# Mutating a nanobody against a DUF3168 domain-containing protein

The nanobody covers a mostly helical patch on a DUF3168 domain-containing protein from Streptosporangiaceae, together with the adjoining loops. Small residues such as alanine, serine, proline and glycine make up much of this surface, with charged side chains nearby. The target sequence may represent a single domain of the protein.

Target sequence: MSHIADADPIPAAIAHLSADPELTAKLGGPGRVGAAHRPPYPRLRVRPAVGGTEDLRTHRVGVPLRLEALDSLERPVGEERLKRIIHLALAVLAALPEIPLEPGEPIITEVTSSGGGPVPEADGRLRWIGNALIAAHPG

Starting nanobody: QLQLVESGGGLVQAGGSLRLSCTASGSFIIMGWFRQGPGKEREFVAVISIKRGSTYYVDSVKGRFTISRDNAKNTLYLQMNSLKSEDTAVYYCAAITPRDPDPVYWGKGTRVTVSS

All structures are computed, and every effect on binding is a prediction drawn from the modelled interface, with nothing measured. Residues are numbered sequentially along each chain, without an antibody numbering scheme. Each mutant is made from, and compared with, the best design so far, called the working design.

## Ile29 to Phe

Binder Ile29, in the first antigen-binding loop, rests against Ser18 and Ala19 on a target helix. With phenylalanine in its place, the mutant comes out far behind in the prediction and is set aside.

It has no reliable placement on the target, so its contacts cannot be read. A rigid aromatic ring is probably too bulky to lie against these short side chains without displacing the loop.

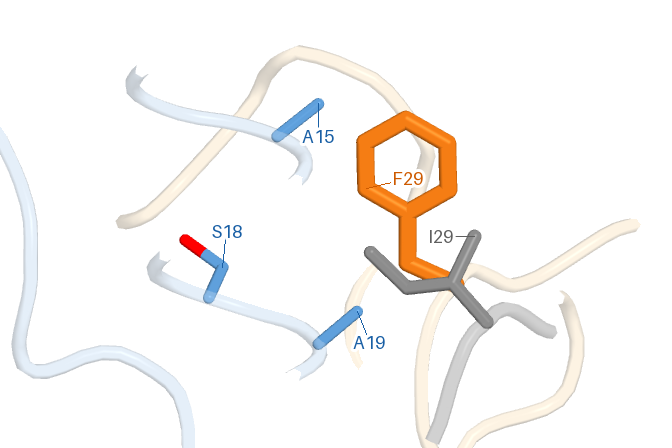
Binder Ile29 to Phe, with the old side chain in gray, the new one in orange, and target Ala15, Ser18 and Ala19 in blue. Throughout, dashed lines are the polar contacts of just the one model drawn; the text counts only contacts that most of the models share.

## Tyr56 to Lys

Binder Tyr56 lies across target Pro21, Glu22 and Ala25 and forms a hydrogen bond with target Lys26. The prediction puts the lysine mutant behind, and tyrosine stays.

The modelled binding position becomes uncertain. Lysine likely cannot replace the broad face that the ring presents to the helix, and its positive charge may be unwelcome near target Lys26.

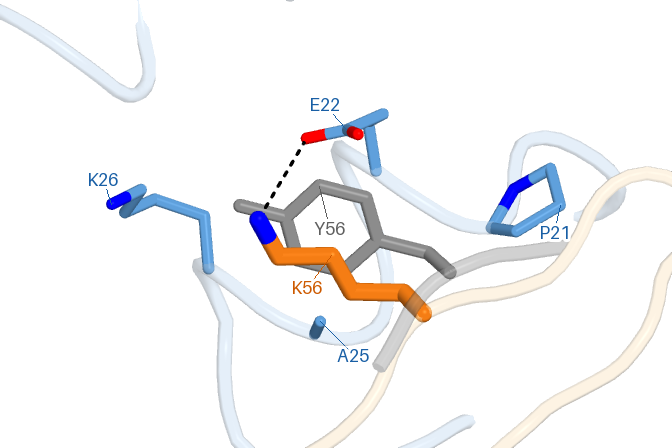
Binder Tyr56 to Lys beside target Pro21, Glu22, Ala25 and Lys26.

## Ile30 to Phe

Binder Ile30 contacts target Ala19, Pro21 and Thr24. Exchanging it for phenylalanine leaves the mutant far behind in the prediction, so the starting sequence remains the working design.

No dependable arrangement of the complex emerges. Both residues are hydrophobic, which suggests that the difficulty lies in the size or shape of the ring.

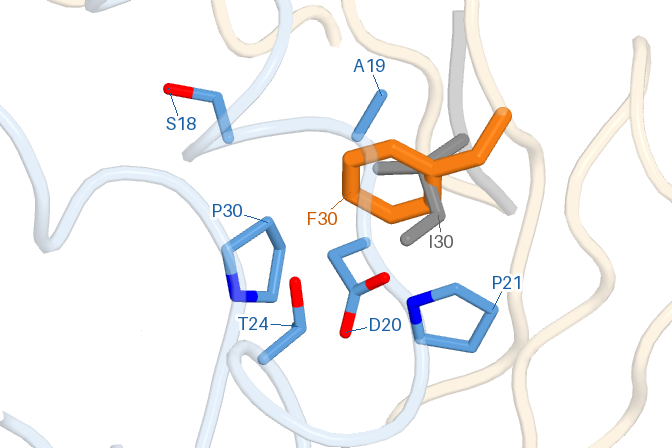
Binder Ile30 to Phe among target residues including Ala19, Pro21 and Thr24.

## Ile29 to Leu

This mutation replaces binder Ile29, next to target Ser18 and Ala19, with its isomer leucine. The mutant comes out ahead in the prediction and becomes the working design.

Leu29 keeps those contacts and also reaches target Ala15, while binder Asp102 gains a salt bridge with target Arg38. Leucine branches one carbon farther from the backbone than isoleucine, which may let it fit against alanines on successive helical turns without adding volume. The new salt bridge may contribute too.

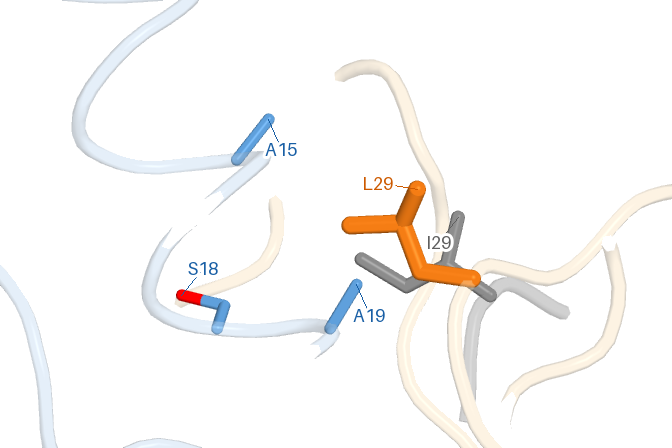
Binder Ile29 to Leu with target Ala15, Ser18 and Ala19.

## Ile30 to Ala

Binder Ile30, which meets target Ala19, Pro21 and Thr24, is shortened to alanine. This mutant falls behind in the prediction, and isoleucine is retained.

Ala30 only grazes target Ala19 and no longer reaches the other residues, so lost nonpolar contact is the likely cost. Taken with the phenylalanine mutant, this points to a space suited to a medium-sized aliphatic side chain.

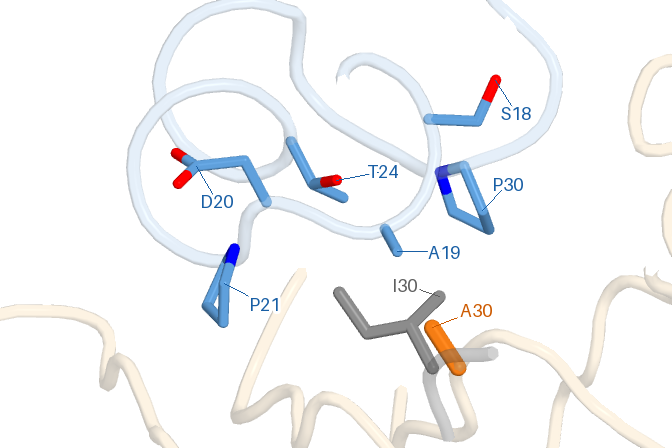
Binder Ile30 to Ala, with target Ala19, Pro21, Thr24 and their neighbors.

## Leu29 to Arg

Binder Leu29 sits against target Ala15, Ser18 and Ala19. Arginine here puts the mutant far behind in the prediction, and the working design keeps leucine.

The nanobody can no longer be placed with confidence. A plausible reason is that this alanine-rich patch offers a long, charged side chain little compensation for the water it must shed.

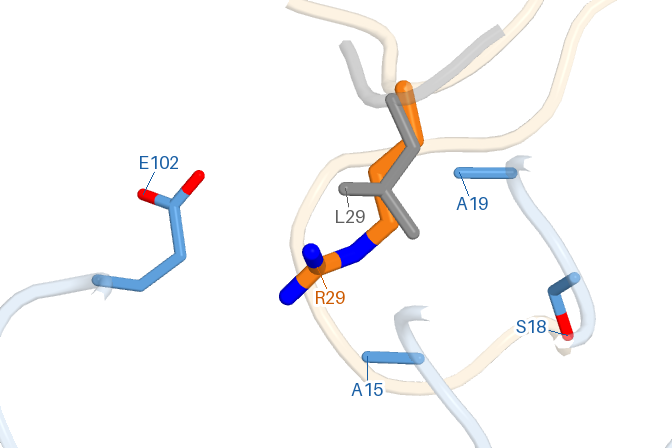
Binder Leu29 to Arg near target Ala15, Ser18, Ala19 and Glu102.

## Asp102 to Glu

In the working design, binder Asp102 in the third antigen-binding loop forms salt bridges with target Arg38 and Arg43. Glutamate keeps the charge and adds a methylene group. The mutant comes out far ahead in the prediction, and the mutation is carried forward with Leu29.

Binder Glu102 retains the bridge to target Arg43, gives up the one to Arg38, and lies against target loop residues Val33 and Gly34. The extra length probably lets it pair with Arg43 while fitting closely to the loop. The fit around a salt bridge may therefore matter more than how many bridges form.

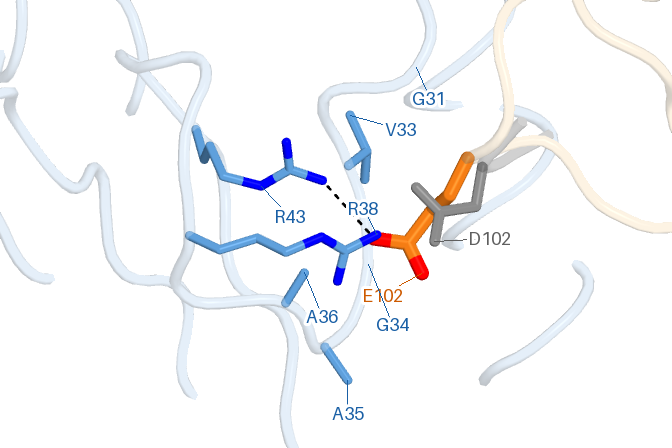
Binder Asp102 to Glu among target residues including Val33, Gly34, Arg38 and Arg43.

## Ser49 to Asn

Binder Ser49 touches target Pro21, but its hydrogen bond to the backbone of target Ala19, present in the starting model, is absent from the working design. Asparagine moves the mutant ahead in the prediction and joins the retained mutations.

Asn49 makes that backbone hydrogen bond while staying in contact with Pro21. Its amide reaches farther than the serine hydroxyl and likely spans the gap more easily.

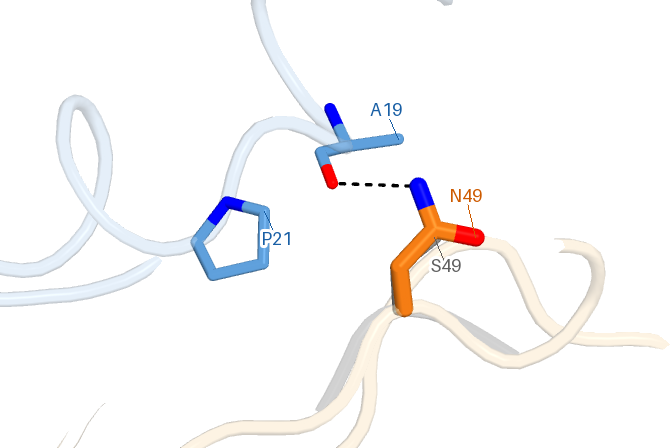
Binder Ser49 to Asn beside target Ala19 and Pro21.

## Asn49 to Leu

Binder Asn49, hydrogen-bonded to the target Ala19 backbone and touching target Pro21, is changed to leucine, a nonpolar residue of similar shape. In the prediction this mutant lands far behind, so asparagine stays.

No trustworthy binding position is found. Unlike serine or asparagine, leucine has no side-chain hydrogen bond donor, and it may cover a polar backbone group on the target without satisfying it. Its somewhat greater bulk could add to the penalty.

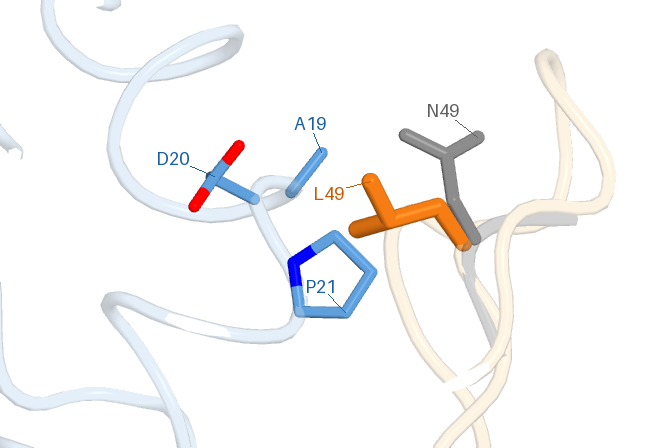
Binder Asn49 to Leu, with the mutant laid onto the earlier design's pose beside target Ala19, Asp20 and Pro21.

## Arg52 to Phe

Binder Arg52, in the second antigen-binding loop, makes only glancing contact with target Ile99. The phenylalanine mutant comes out about level in the prediction and is not adopted.

Phe52 does settle against Ile99. This hydrophobic contact appears too peripheral to matter much, a reminder that added contact need not improve predicted binding.

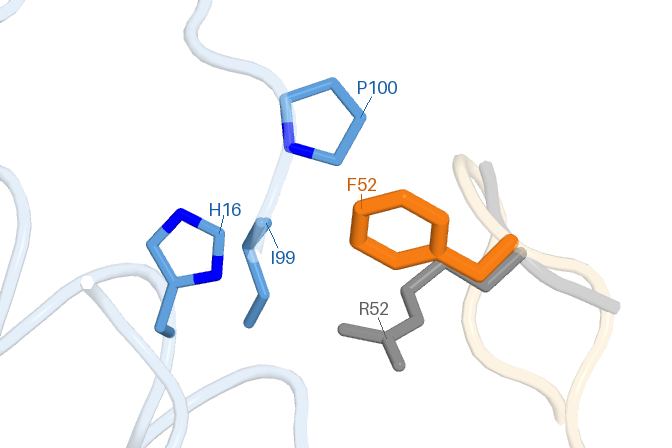
Binder Arg52 to Phe with target His16, Ile99 and Pro100.

## Glu102 to Leu

Binder Glu102 touches target Val33 and forms a salt bridge with target Arg43. When it becomes leucine, the mutant drops far behind in the prediction, and glutamate is kept.

Leu102 contacts target Ile14 instead. Binder Ile30 also gains contact with target Pro21, and binder Ile96 loses contact with target Ser18. Removing the carboxylate probably releases the loop from Arg43 and shifts the interface, and the new hydrophobic contacts do not seem to compensate.

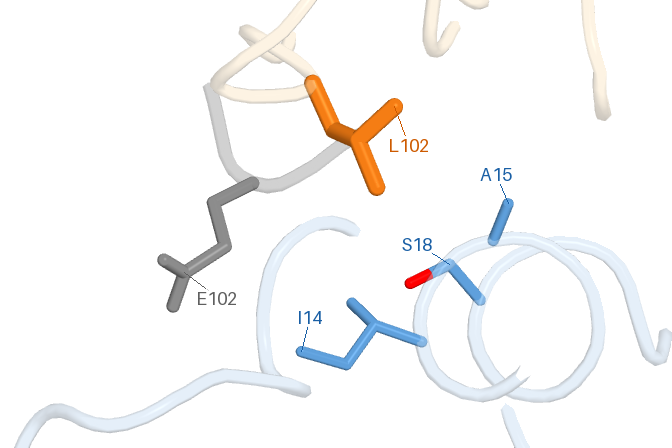
Binder Glu102 to Leu, with the old binder laid onto the new pose near target Ile14, Ala15 and Ser18.

## Leu29 to Asp

Binder Leu29 now rests on target Ala15 and Ala19. The prediction places the aspartate mutant far behind, leaving the working design unchanged.

Asp29 just brushes Ala19, and binder Glu102 loses its contact with target Val33. A short, strongly hydrated carboxylate is likely a poor partner for alanine methyl groups. Since arginine also trails, the position seems to disfavor charge of either sign.

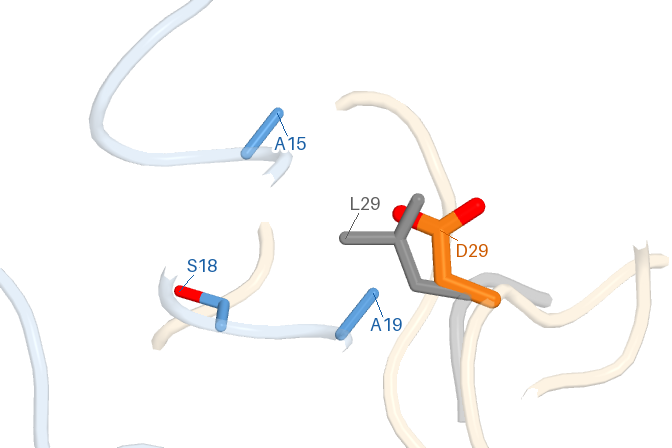
Binder Leu29 to Asp next to target Ala15, Ser18 and Ala19.

## Ile96 to Asn

Binder Ile96, near the start of the third antigen-binding loop, contacts target Ser18 on the helix and target Pro30 in a loop. With asparagine here, the mutant comes out behind in the prediction and is dropped.

Asn96 keeps Pro30 but loses Ser18, which binder Pro101 now touches. The larger, nonpolar isoleucine probably fills the space between helix and loop better than an amide does.

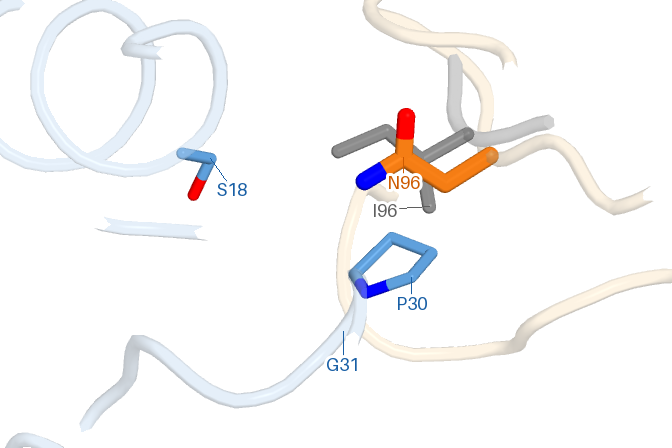
Binder Ile96 to Asn with target Ser18, Pro30 and Gly31.

## Arg52 to Asn

Binder Arg52, which skims target Ile99, is replaced by the shorter, neutral asparagine. The prediction is essentially unchanged, and arginine remains.

Asn52 has no consistent contact with the target. This suggests that neither the length nor the charge of arginine contributes much here.

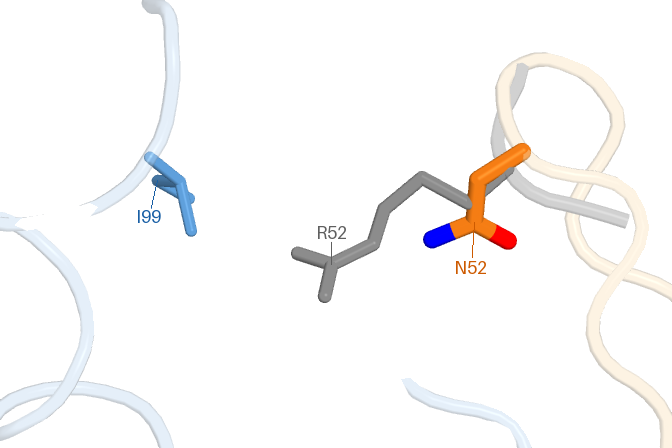
Binder Arg52 to Asn, shown with target Ile99.

## Arg52 to Thr

Threonine, small and branched, takes the place of binder Arg52, whose contact with target Ile99 is marginal. The mutant runs roughly even with the working design in the prediction and is not carried forward.

Thr52 finds no lasting partner on the target. Elsewhere, binder Pro101 gains contact with target Ser18 without evident benefit. As aromatic, polar and charged residues all fare alike, position 52 probably bears little of the interaction.

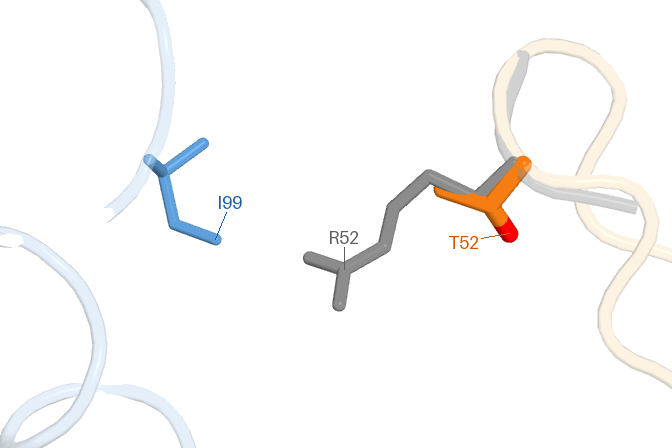
Binder Arg52 to Thr, shown with target Ile99.

## The design with Leu29, Asn49 and Glu102

The best design overall combines Ile29 to Leu, Ser49 to Asn and Asp102 to Glu. It comes out far ahead of the starting nanobody in the prediction, and its interface is modelled with confidence.

Final nanobody: QLQLVESGGGLVQAGGSLRLSCTASGSFLIMGWFRQGPGKEREFVAVINIKRGSTYYVDSVKGRFTISRDNAKNTLYLQMNSLKSEDTAVYYCAAITPRDPEPVYWGKGTRVTVSS

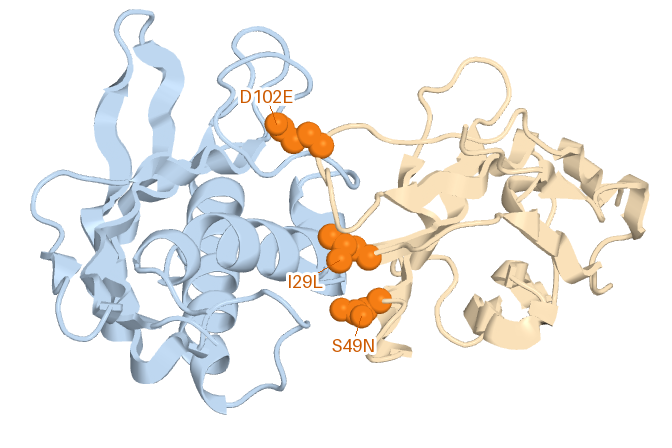
The whole final complex, with the target in pale blue, the binder in pale orange, and the side chains that differ from the start as orange spheres.

## What the predictions favor on this target

Along the target's helical surface, the predictions favor medium-sized aliphatic side chains. Binder Leu29 covers target Ala15 and Ala19, binder Ile30 meets target Ala19 and Thr24, and binder Ile96 spans target Ser18 and Pro30. At binder position 56, tyrosine is preferred to lysine over target Pro21, Glu22 and Ala25.

The favored polar residues appear to need both suitable chemistry and enough reach: asparagine at binder position 49 for the target Ala19 backbone, and glutamate at binder position 102 for target Arg43 and Val33.

Other modelled contacts are untested by mutation. Binder Phe34 and Val104 meet target Pro30, binder Phe44 and Val47 touch target Ala25 and Pro21 respectively, and binder Lys51 forms a salt bridge with the target's own Glu102. Binder position 52 tolerates every residue tried, with no predicted gain.

On the binder, the predictions argue against phenylalanine at 29 or 30, either charge at 29, shrinking 30 to alanine, a polar amide at 96, and leucine in place of the hydrogen-bonding side chain at 49 or the acidic one at 102.